Reshaping a nanobody against a YdhG-like protein

The starting design was a nanobody of 115 residues, set against a surface of helices and loops on its target, a YdhG-like domain-containing protein from Chitinophagaceae. All structures and binding effects described here were computed, and none was measured.

Target sequence: MALSKHIHNPESVTAFIQNLAPEFALLITAVRQTILNADPRIGEHIKWNAPSFFYIGALPAFDAKTYQRDLLVIHTQKDIALLIFPTGDRIPDSRGILEGNYTDGRRMITIHNMQELQEKAKDLQALIQLWIQEITAKL

Starting binder: QVQLVESGGGLVQAGGSLRLSCAASGFPVSTVNLYWYRQAPGKEREWVAAIGVIGGRIEYADSVKGRFTISRDNAKNTVYLQMNSLKPEDTAVYYCYVFYWNQYWGQGTQVTVSA

Modelled complex:
């Protein structure tokens, strides 16, 4: 049984964003701020070659391929912030903001611009808090 | 413009106490999560404690839980780390950190705990 470990690395996420087109970098930075402010137990690093966010606390040992520690990754193609939740199907989504119905359990939230982020920010942060509650329910 | 300045470090005997301060300028400390990290010589920087924005949530690393207390004074724009029951393994440079549209680290304050 092996413990899965993620190391908080904000410098790597900053370096990634600095290579984006300036206006898009502002959007991704605002999304980043929104995610981090949801709960101090959310860390950040580069995974899947993109800004990725994860639970920093202790968890029971798990198979890394189940992505139990991984909250979301920001896919940044085509000037759109596509937030991909690897285990999105585990999150109670009473407000209906998660997109997709993939059989592997992944779900998404699409954010096209700052106005859409502003409209979705509270629901996104609530979803993140529910995700943390779900993954920590047996601790 | 944004700046974090740690203070309150020093030399203390095992079992003793210290109170660290992180004075913030250029932004309200209440608007972002604030984190304490520490780094011992030859080791990676490790997270110690955090105080959040939403709900004021407070979290500690297991190694310090029950001994350290984080708090925030919005009027002084300062976050504190009260460290009790100090152990030699707590010896490190302690840093405060925020993400406020960019990452900001303080310059650190040394804590040395002698046996």
């Amino acid at each position: 049984m092996a413990l899965s470990k993620h190391i908080h690395n904000p410098e790597s996420v900053t370096a990634f964003i600095q290579n984006l087109a300036p206006e898009f970098a502002l959007l991704i930075t605002a999304v980043r701020q929104t995610i981090l402010n949801a709960d101090p137990r959310i860390g950040e690093h580069i995974k899947w070659n993109a800004p990725s966010f994860f639970y920093i606390g202790a968890l029971p040992a798990f198979d890394a391929k189940t992505y139990q520690r991984d909250l979301l990754v920001i896919h940044t193609q085509k000037d759109i912030a596509l937030l991909i939740f690897p285990t999105g199907d585990r999150i109670p989504d009473s407000r209906g903001i998660l997109e997709g119905n993939y059989t592997d359990g992944r779900r998404m939230i699409t954010i096209h611009n700052m106005q859409e982020l502003q409209e979705k920010a509270k629901d996104l942060q609530a979803l993140i808090q529910l995700w943390i509650q779900e993954i920590t329910a047996k601790l | 413009q944004v700046q974090l300045v740690e203070s309150g470090g020093g030399l203390v005997q095992a079992g003793g106490s210290l109170r660290l301060s992180c004075a913030a300028s250029g932004f309200p400390v209440s608007t972002v999560n604030l984190y304490w990290y520490r780094q011992a010589p030859g080791k990676e920087r490790e997270w110690v404690a955090a105080i959040g924005v939403i709900g004021g949530r407070i979290e500690y690393a297991d190694s310090v839980k029950g001994r350290f207390t984080i708090s925030r004074d919005n009027a002084k724009n300062t976050v504190y780390l009260q460290m009790n029951s100090l152990k030699p393994e707590d010896t490190a440079v302690y840093y405060c950190y925020v993400f406020y549209w960019n990452q900001y680290w303080g310059q650190g304050t040394q804590v040395t705990v002698s046996a």

Residues are numbered sequentially along each chain, not by an antibody scheme. In the binder's CDR1, Asn33 hydrogen-bonded to the backbone of target Leu36 and rested against target Pro40. In CDR2, Arg57 and Glu59 formed salt bridges with target Asp39 and Arg41, respectively. In CDR3, Phe99 and Trp101 lay along the target helix around Gln33, while Gln103 reached target Glu11 and Thr14. Framework residues Tyr37, Trp47 and Trp105 met target His8, Ile56 and Glu11. Each step changed the best design so far, called the parent.

The first step combined E59D and W101S, and this form was predicted to perform worse than the parent. Binder Ser101 kept the backbone hydrogen bond to target Gln33 but lost tryptophan's packing against Thr29 and Ala30. Binder Asp59 still paired with target Arg41, but now sat near the like charge of target Asp39, whose salt bridge to binder Arg57 disappeared. Framework packing against target His8 and Ile56 also went. Either replacement could have been responsible.

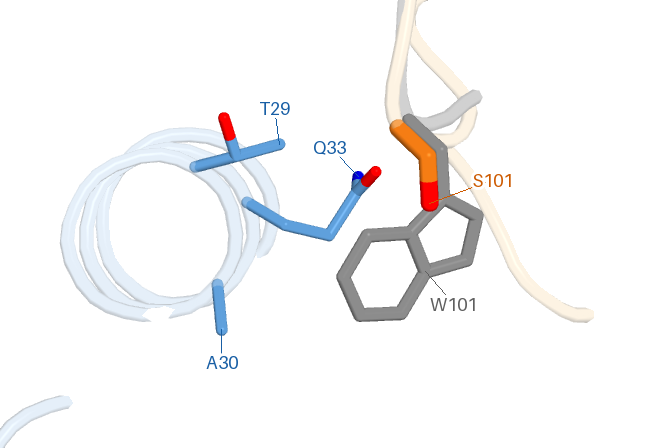
W101S beside target Thr29, Ala30 and Gln33, with the old side chain gray, the new one orange and target residues blue. In every panel, a dashed line is a polar contact in that particular model; the text follows the consensus of the predictions, so the two can differ.

The I54N and F99V variant was predicted to bind the target far worse. In the parent, Ile54 had touched target Ala38 and Gln125, and Phe99 had covered target Arg32, Gln33 and Leu36. Both replacements reduced nonpolar surface, a plausible cost, but the variant could not be placed reliably, so its contacts were unknown.

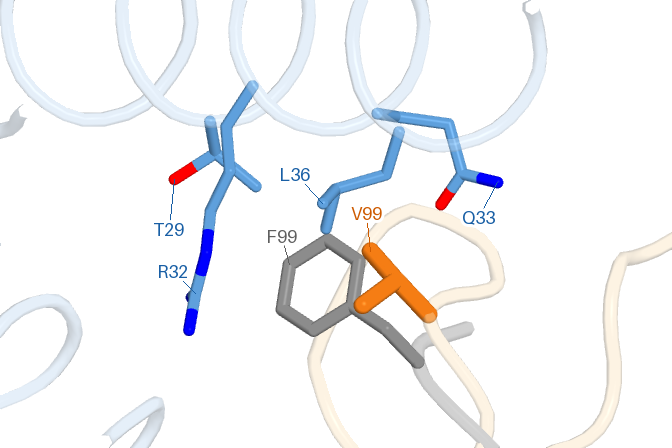
F99V beside target Thr29, Arg32, Gln33 and Leu36.

Bearing E59D, F99Y and Y100E, the binder was expected to bind far less strongly. These replacements shortened the partner of target Arg41, added a hydroxyl to the ring lying on the helix, and put a charge where binder Tyr100 had grazed target Gln33. No dependable complex emerged, and their effects could not be separated.

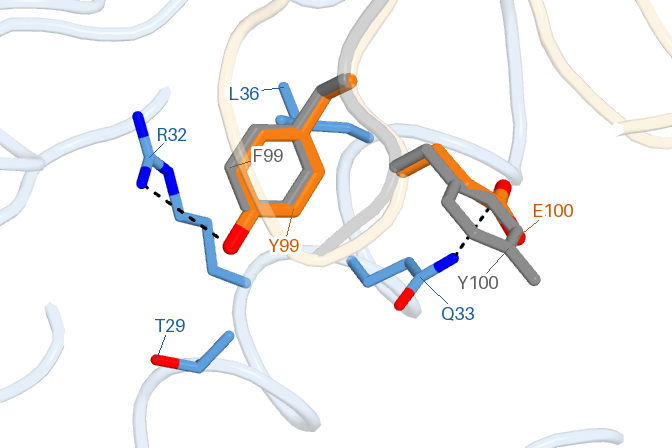
F99Y and Y100E beside target Thr29, Arg32, Gln33 and Leu36.

The W101F variant performed worse than the parent in the prediction. Phenylalanine preserved the backbone hydrogen bond to target Gln33, which needs no particular side chain, but no longer lay against target Thr29 and Ala30. That packing may have mattered in this particular parent. The starting design remained in place.

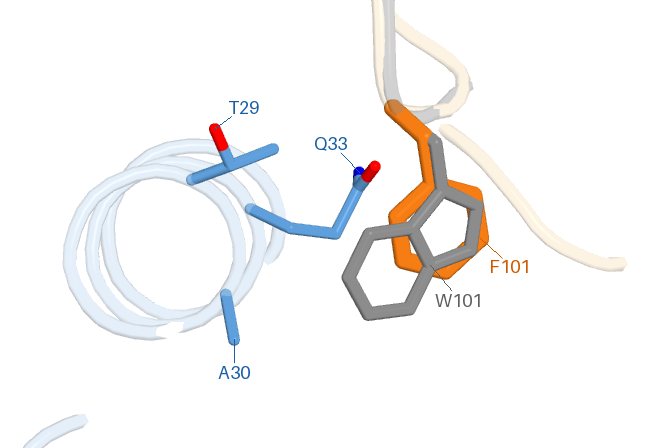
W101F beside target Thr29, Ala30 and Gln33.

Against the target, the Q103E form was computed to perform better, and it became the parent. Binder Gln103 had touched target Glu11 and hydrogen-bonded to its backbone and to Thr14. Glutamate kept the Thr14 bond and nestled against target Pro10, Glu11 and Thr14, while binder Tyr37 lost its packing against target His8. The new charge also lay near that of target Glu11, normally a penalty, so the contacts did not clearly explain the gain.

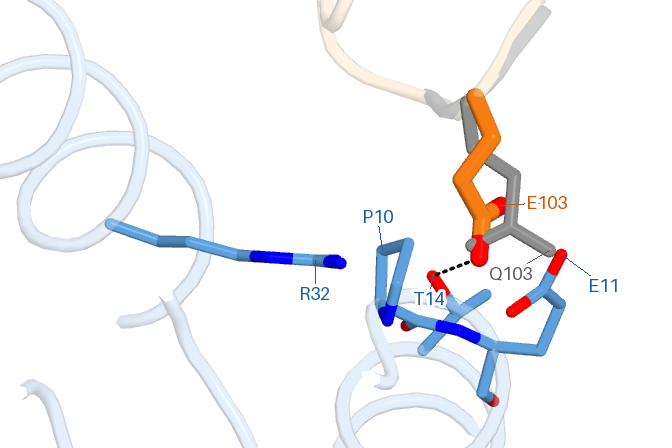
Q103E beside target Pro10, Glu11, Thr14 and Arg32.

The Y35L and Y97H variant was predicted to bind better, and both replacements were carried forward. Binder His97 retained tyrosine's contact with target Pro10 and added a hydrogen bond to target His8, a natural role for a ring that can donate or accept. Binder Leu35 only brushed target Pro40 and Ile56, whereas tyrosine had rested on Pro40.

Contacts shifted elsewhere too. Binder Tyr37 regained its packing against target His8 and binder Trp47 reached target Arg41, while binder Thr31, Arg57 and Trp101 lost contacts with target Asn37, Arg41 and Thr29, respectively. The new hydrogen bond may have helped, but neither replacement was tested alone.

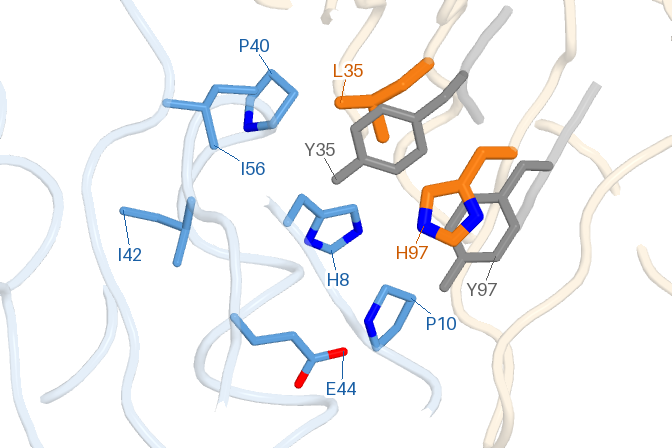
Y97H and Y35L with target residues including His8, Pro10, Pro40 and Ile56.

Bearing the reversal E103Q, the binder was expected to bind with about unchanged strength, so glutamate stayed. In this parent Glu103 also formed a salt bridge with target Arg32. Glutamine gave up that bridge but escaped the repulsion from target Glu11, while still touching Pro10 and Glu11 and hydrogen-bonding to Thr14. The electrostatic changes may have roughly cancelled here.

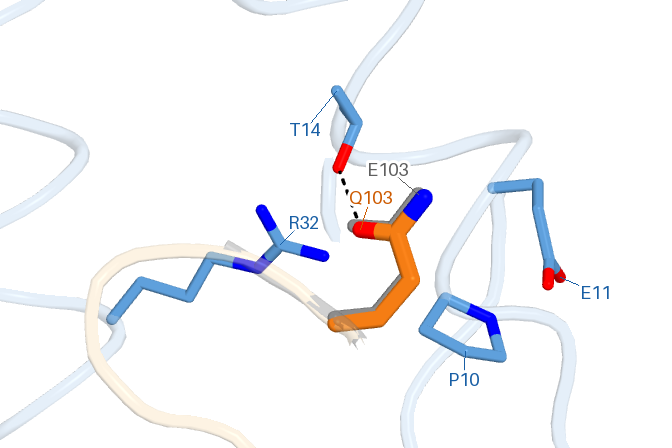
E103Q beside target Pro10, Glu11, Thr14 and Arg32.

The W101Y variant was modelled as performing far worse than the parent. Binder Trp101 had been lying against target Ala30 and Gln33, and tyrosine retained only the backbone bond to Gln33. Binder Val53 also lost touch with target Asn37. These modest changes did not account for so large a drop.

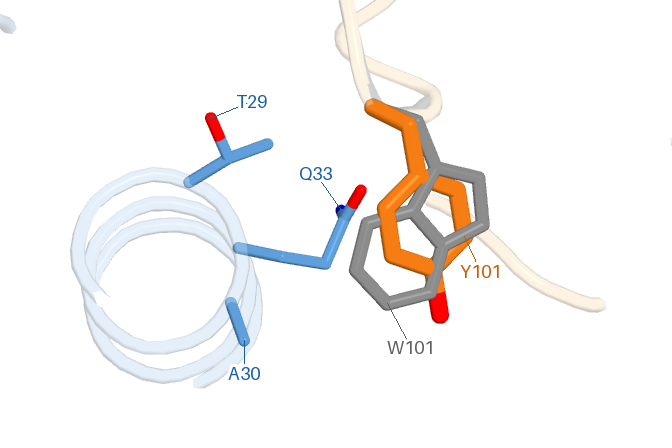
W101Y beside target Thr29, Ala30 and Gln33.

The form carrying N33L, R57K and H97N was predicted to perform far worse than the parent. Leucine's side chain could not make the hydrogen bond that binder Asn33 had offered to the backbone of target Leu36. The other replacements altered the partners of target Asp39 and His8. Without a trustworthy model of the complex, the cause remained open.

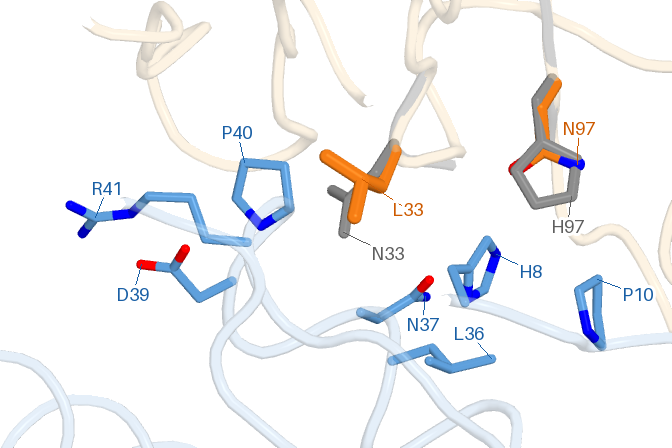
N33L and H97N laid onto the parent's pose, near target His8, Pro10, Leu36 and Pro40.

The G56D and W101F variant was computed to bind about as well as the parent and was not kept. Binder position 56 made no lasting target contact before or after. Binder Phe101 held the backbone bond to target Gln33 but lost the packing against Ala30 and Gln33. Since W101F alone had been costly earlier, either G56D compensated or this parent depended less on tryptophan.

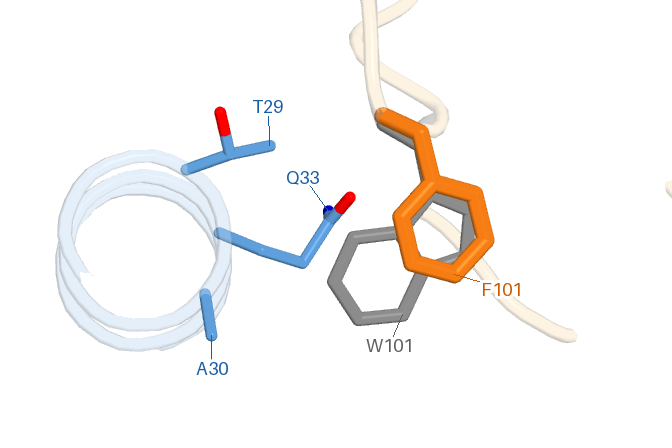
W101F near target Thr29, Ala30 and Gln33.

Bearing E103N, the binder was predicted to bind far less strongly. Asparagine hydrogen-bonded to target Thr14, Arg32 and the backbone of Pro10, but lost the Arg32 salt bridge and the packing against Glu11 and Thr14. Binder Trp101 regained contact with target Thr29. Because neutral glutamine had been tolerated in the same parent, the shorter side chain was a likelier cause than the missing charge.

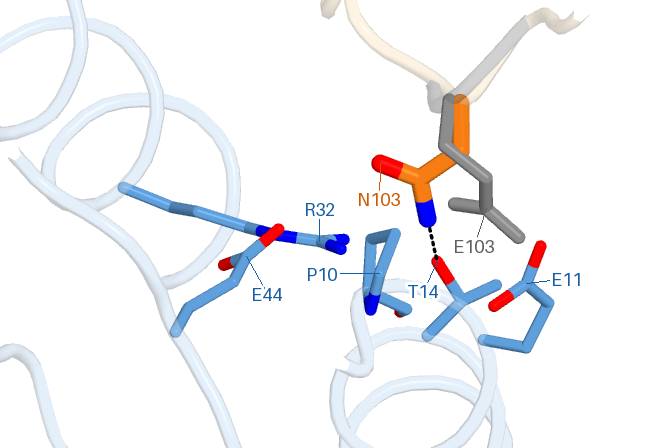
E103N beside target Pro10, Glu11, Thr14 and Arg32.

The variant with N33W, G52S and F99R performed far worse than the parent in the calculation. It put a bulky ring in place of the small hydrogen-bonding partner of target Leu36, added a side chain close to target Pro40, and brought a positive charge to a position beside target Arg32. Crowding and repulsion were both plausible, but no reliable placement was available to check them.

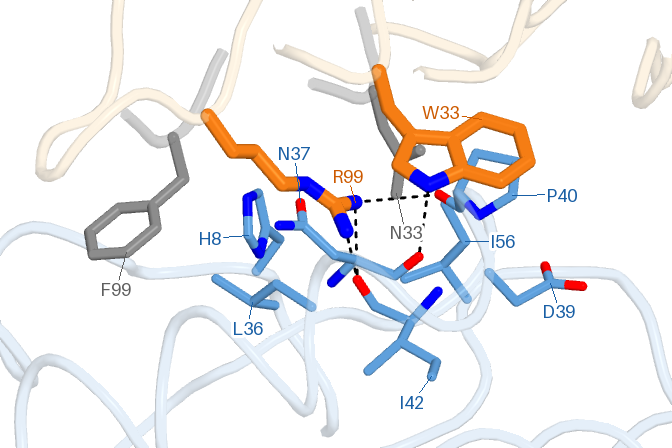
F99R and N33W with target residues including Leu36, Asn37, Asp39 and Pro40.

Against the target, the L34N, I58P and W101M form was predicted to perform better, and it became the parent. Binder positions 34 and 58 had no persistent target contact in either design. Binder Met101 kept the backbone bond to target Gln33 without tryptophan's packing, and binder Arg57 let go of target Asp39 and Pro40. The contacts therefore did not explain the improvement. An effect on loop shape was possible, but no single replacement could be credited.

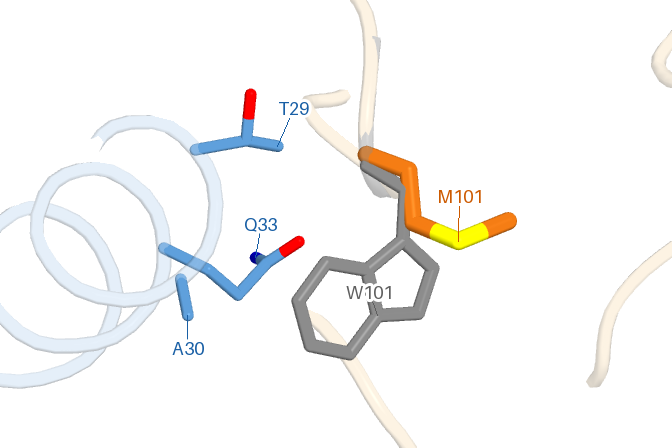
W101M beside target Thr29, Ala30 and Gln33.

The I51L variant was expected to bind about as well, and the parent was retained. Isoleucine and leucine each only skimmed target Pro40, consistent with little effect from exchanging similar nonpolar side chains there.

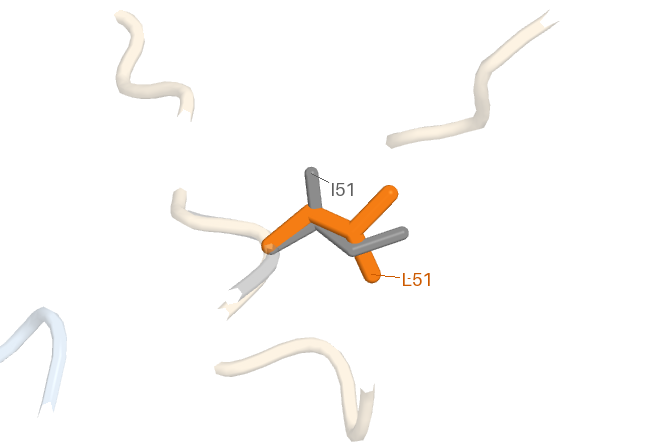
I51L, with no target residue near enough to be drawn.

Bearing I54T, E59D and F99S, the binder was predicted to bind far less strongly. The replacements shrank the partners of target Gln125 and Arg41 and removed the ring covering target Arg32, Gln33 and Leu36. As with every variant that replaced binder Phe99, no convincing bound arrangement was found. This suggested an important role for that residue, although it was never changed alone.

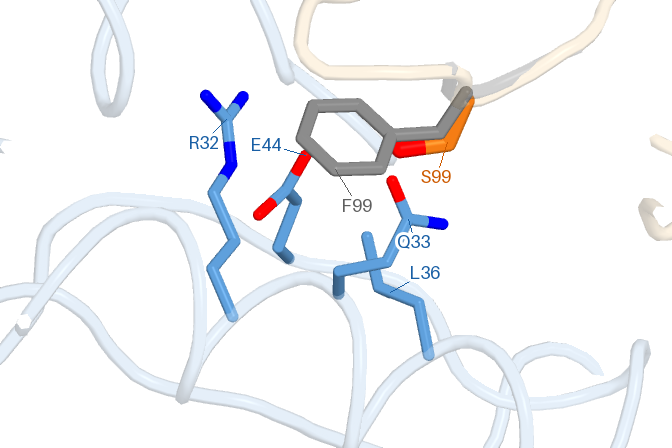
F99S laid onto the parent's pose, near target Arg32, Gln33, Leu36 and Glu44.

The best design overall carried L34N, Y35L, I58P, Y97H, W101M and Q103E. It was predicted to bind far better than the start, with a confidently modelled interface.

Final binder: QVQLVESGGGLVQAGGSLRLSCAASGFPVSTVNNLWYRQAPGKEREWVAAIGVIGGRPEYADSVKGRFTISRDNAKNTVYLQMNSLKPEDTAVYYCHVFYMNEYWGQGTQVTVSA

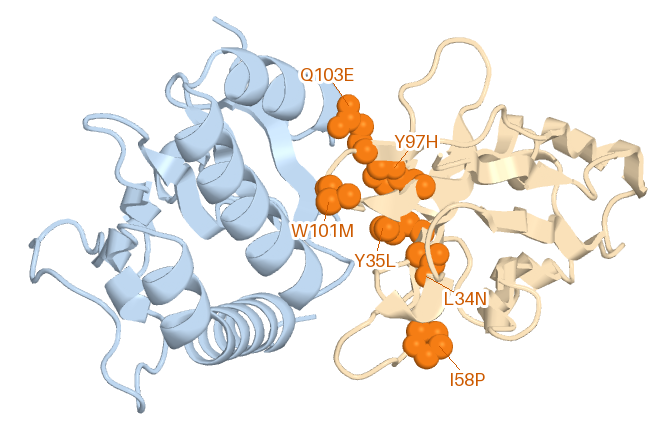
The whole final complex, with the target pale blue, the binder pale orange and side chains that differ from the start as orange spheres.

Taken together, the predictions favored a binder with Phe99 against the target helix, a small polar Asn33 bonding to the backbone of target Leu36, and Glu59 paired with target Arg41. Replacing any of these went with poorer predicted binding, though always alongside other changes. Near target Pro10, Glu11 and Thr14, they favored the reach of glutamate or glutamine at binder position 103 over the shorter asparagine. They also favored binder His97, bonding to target His8, in combination with Leu35, while the unvaried framework aromatics Tyr37, Trp47 and Trp105 supplied further contact.

At binder position 101, the constant feature was the backbone bond to target Gln33. Methionine served in the company of Asn34 and Pro58, so an aromatic ring was not required. The single replacements that the predictions argued against most strongly were W101Y and E103N.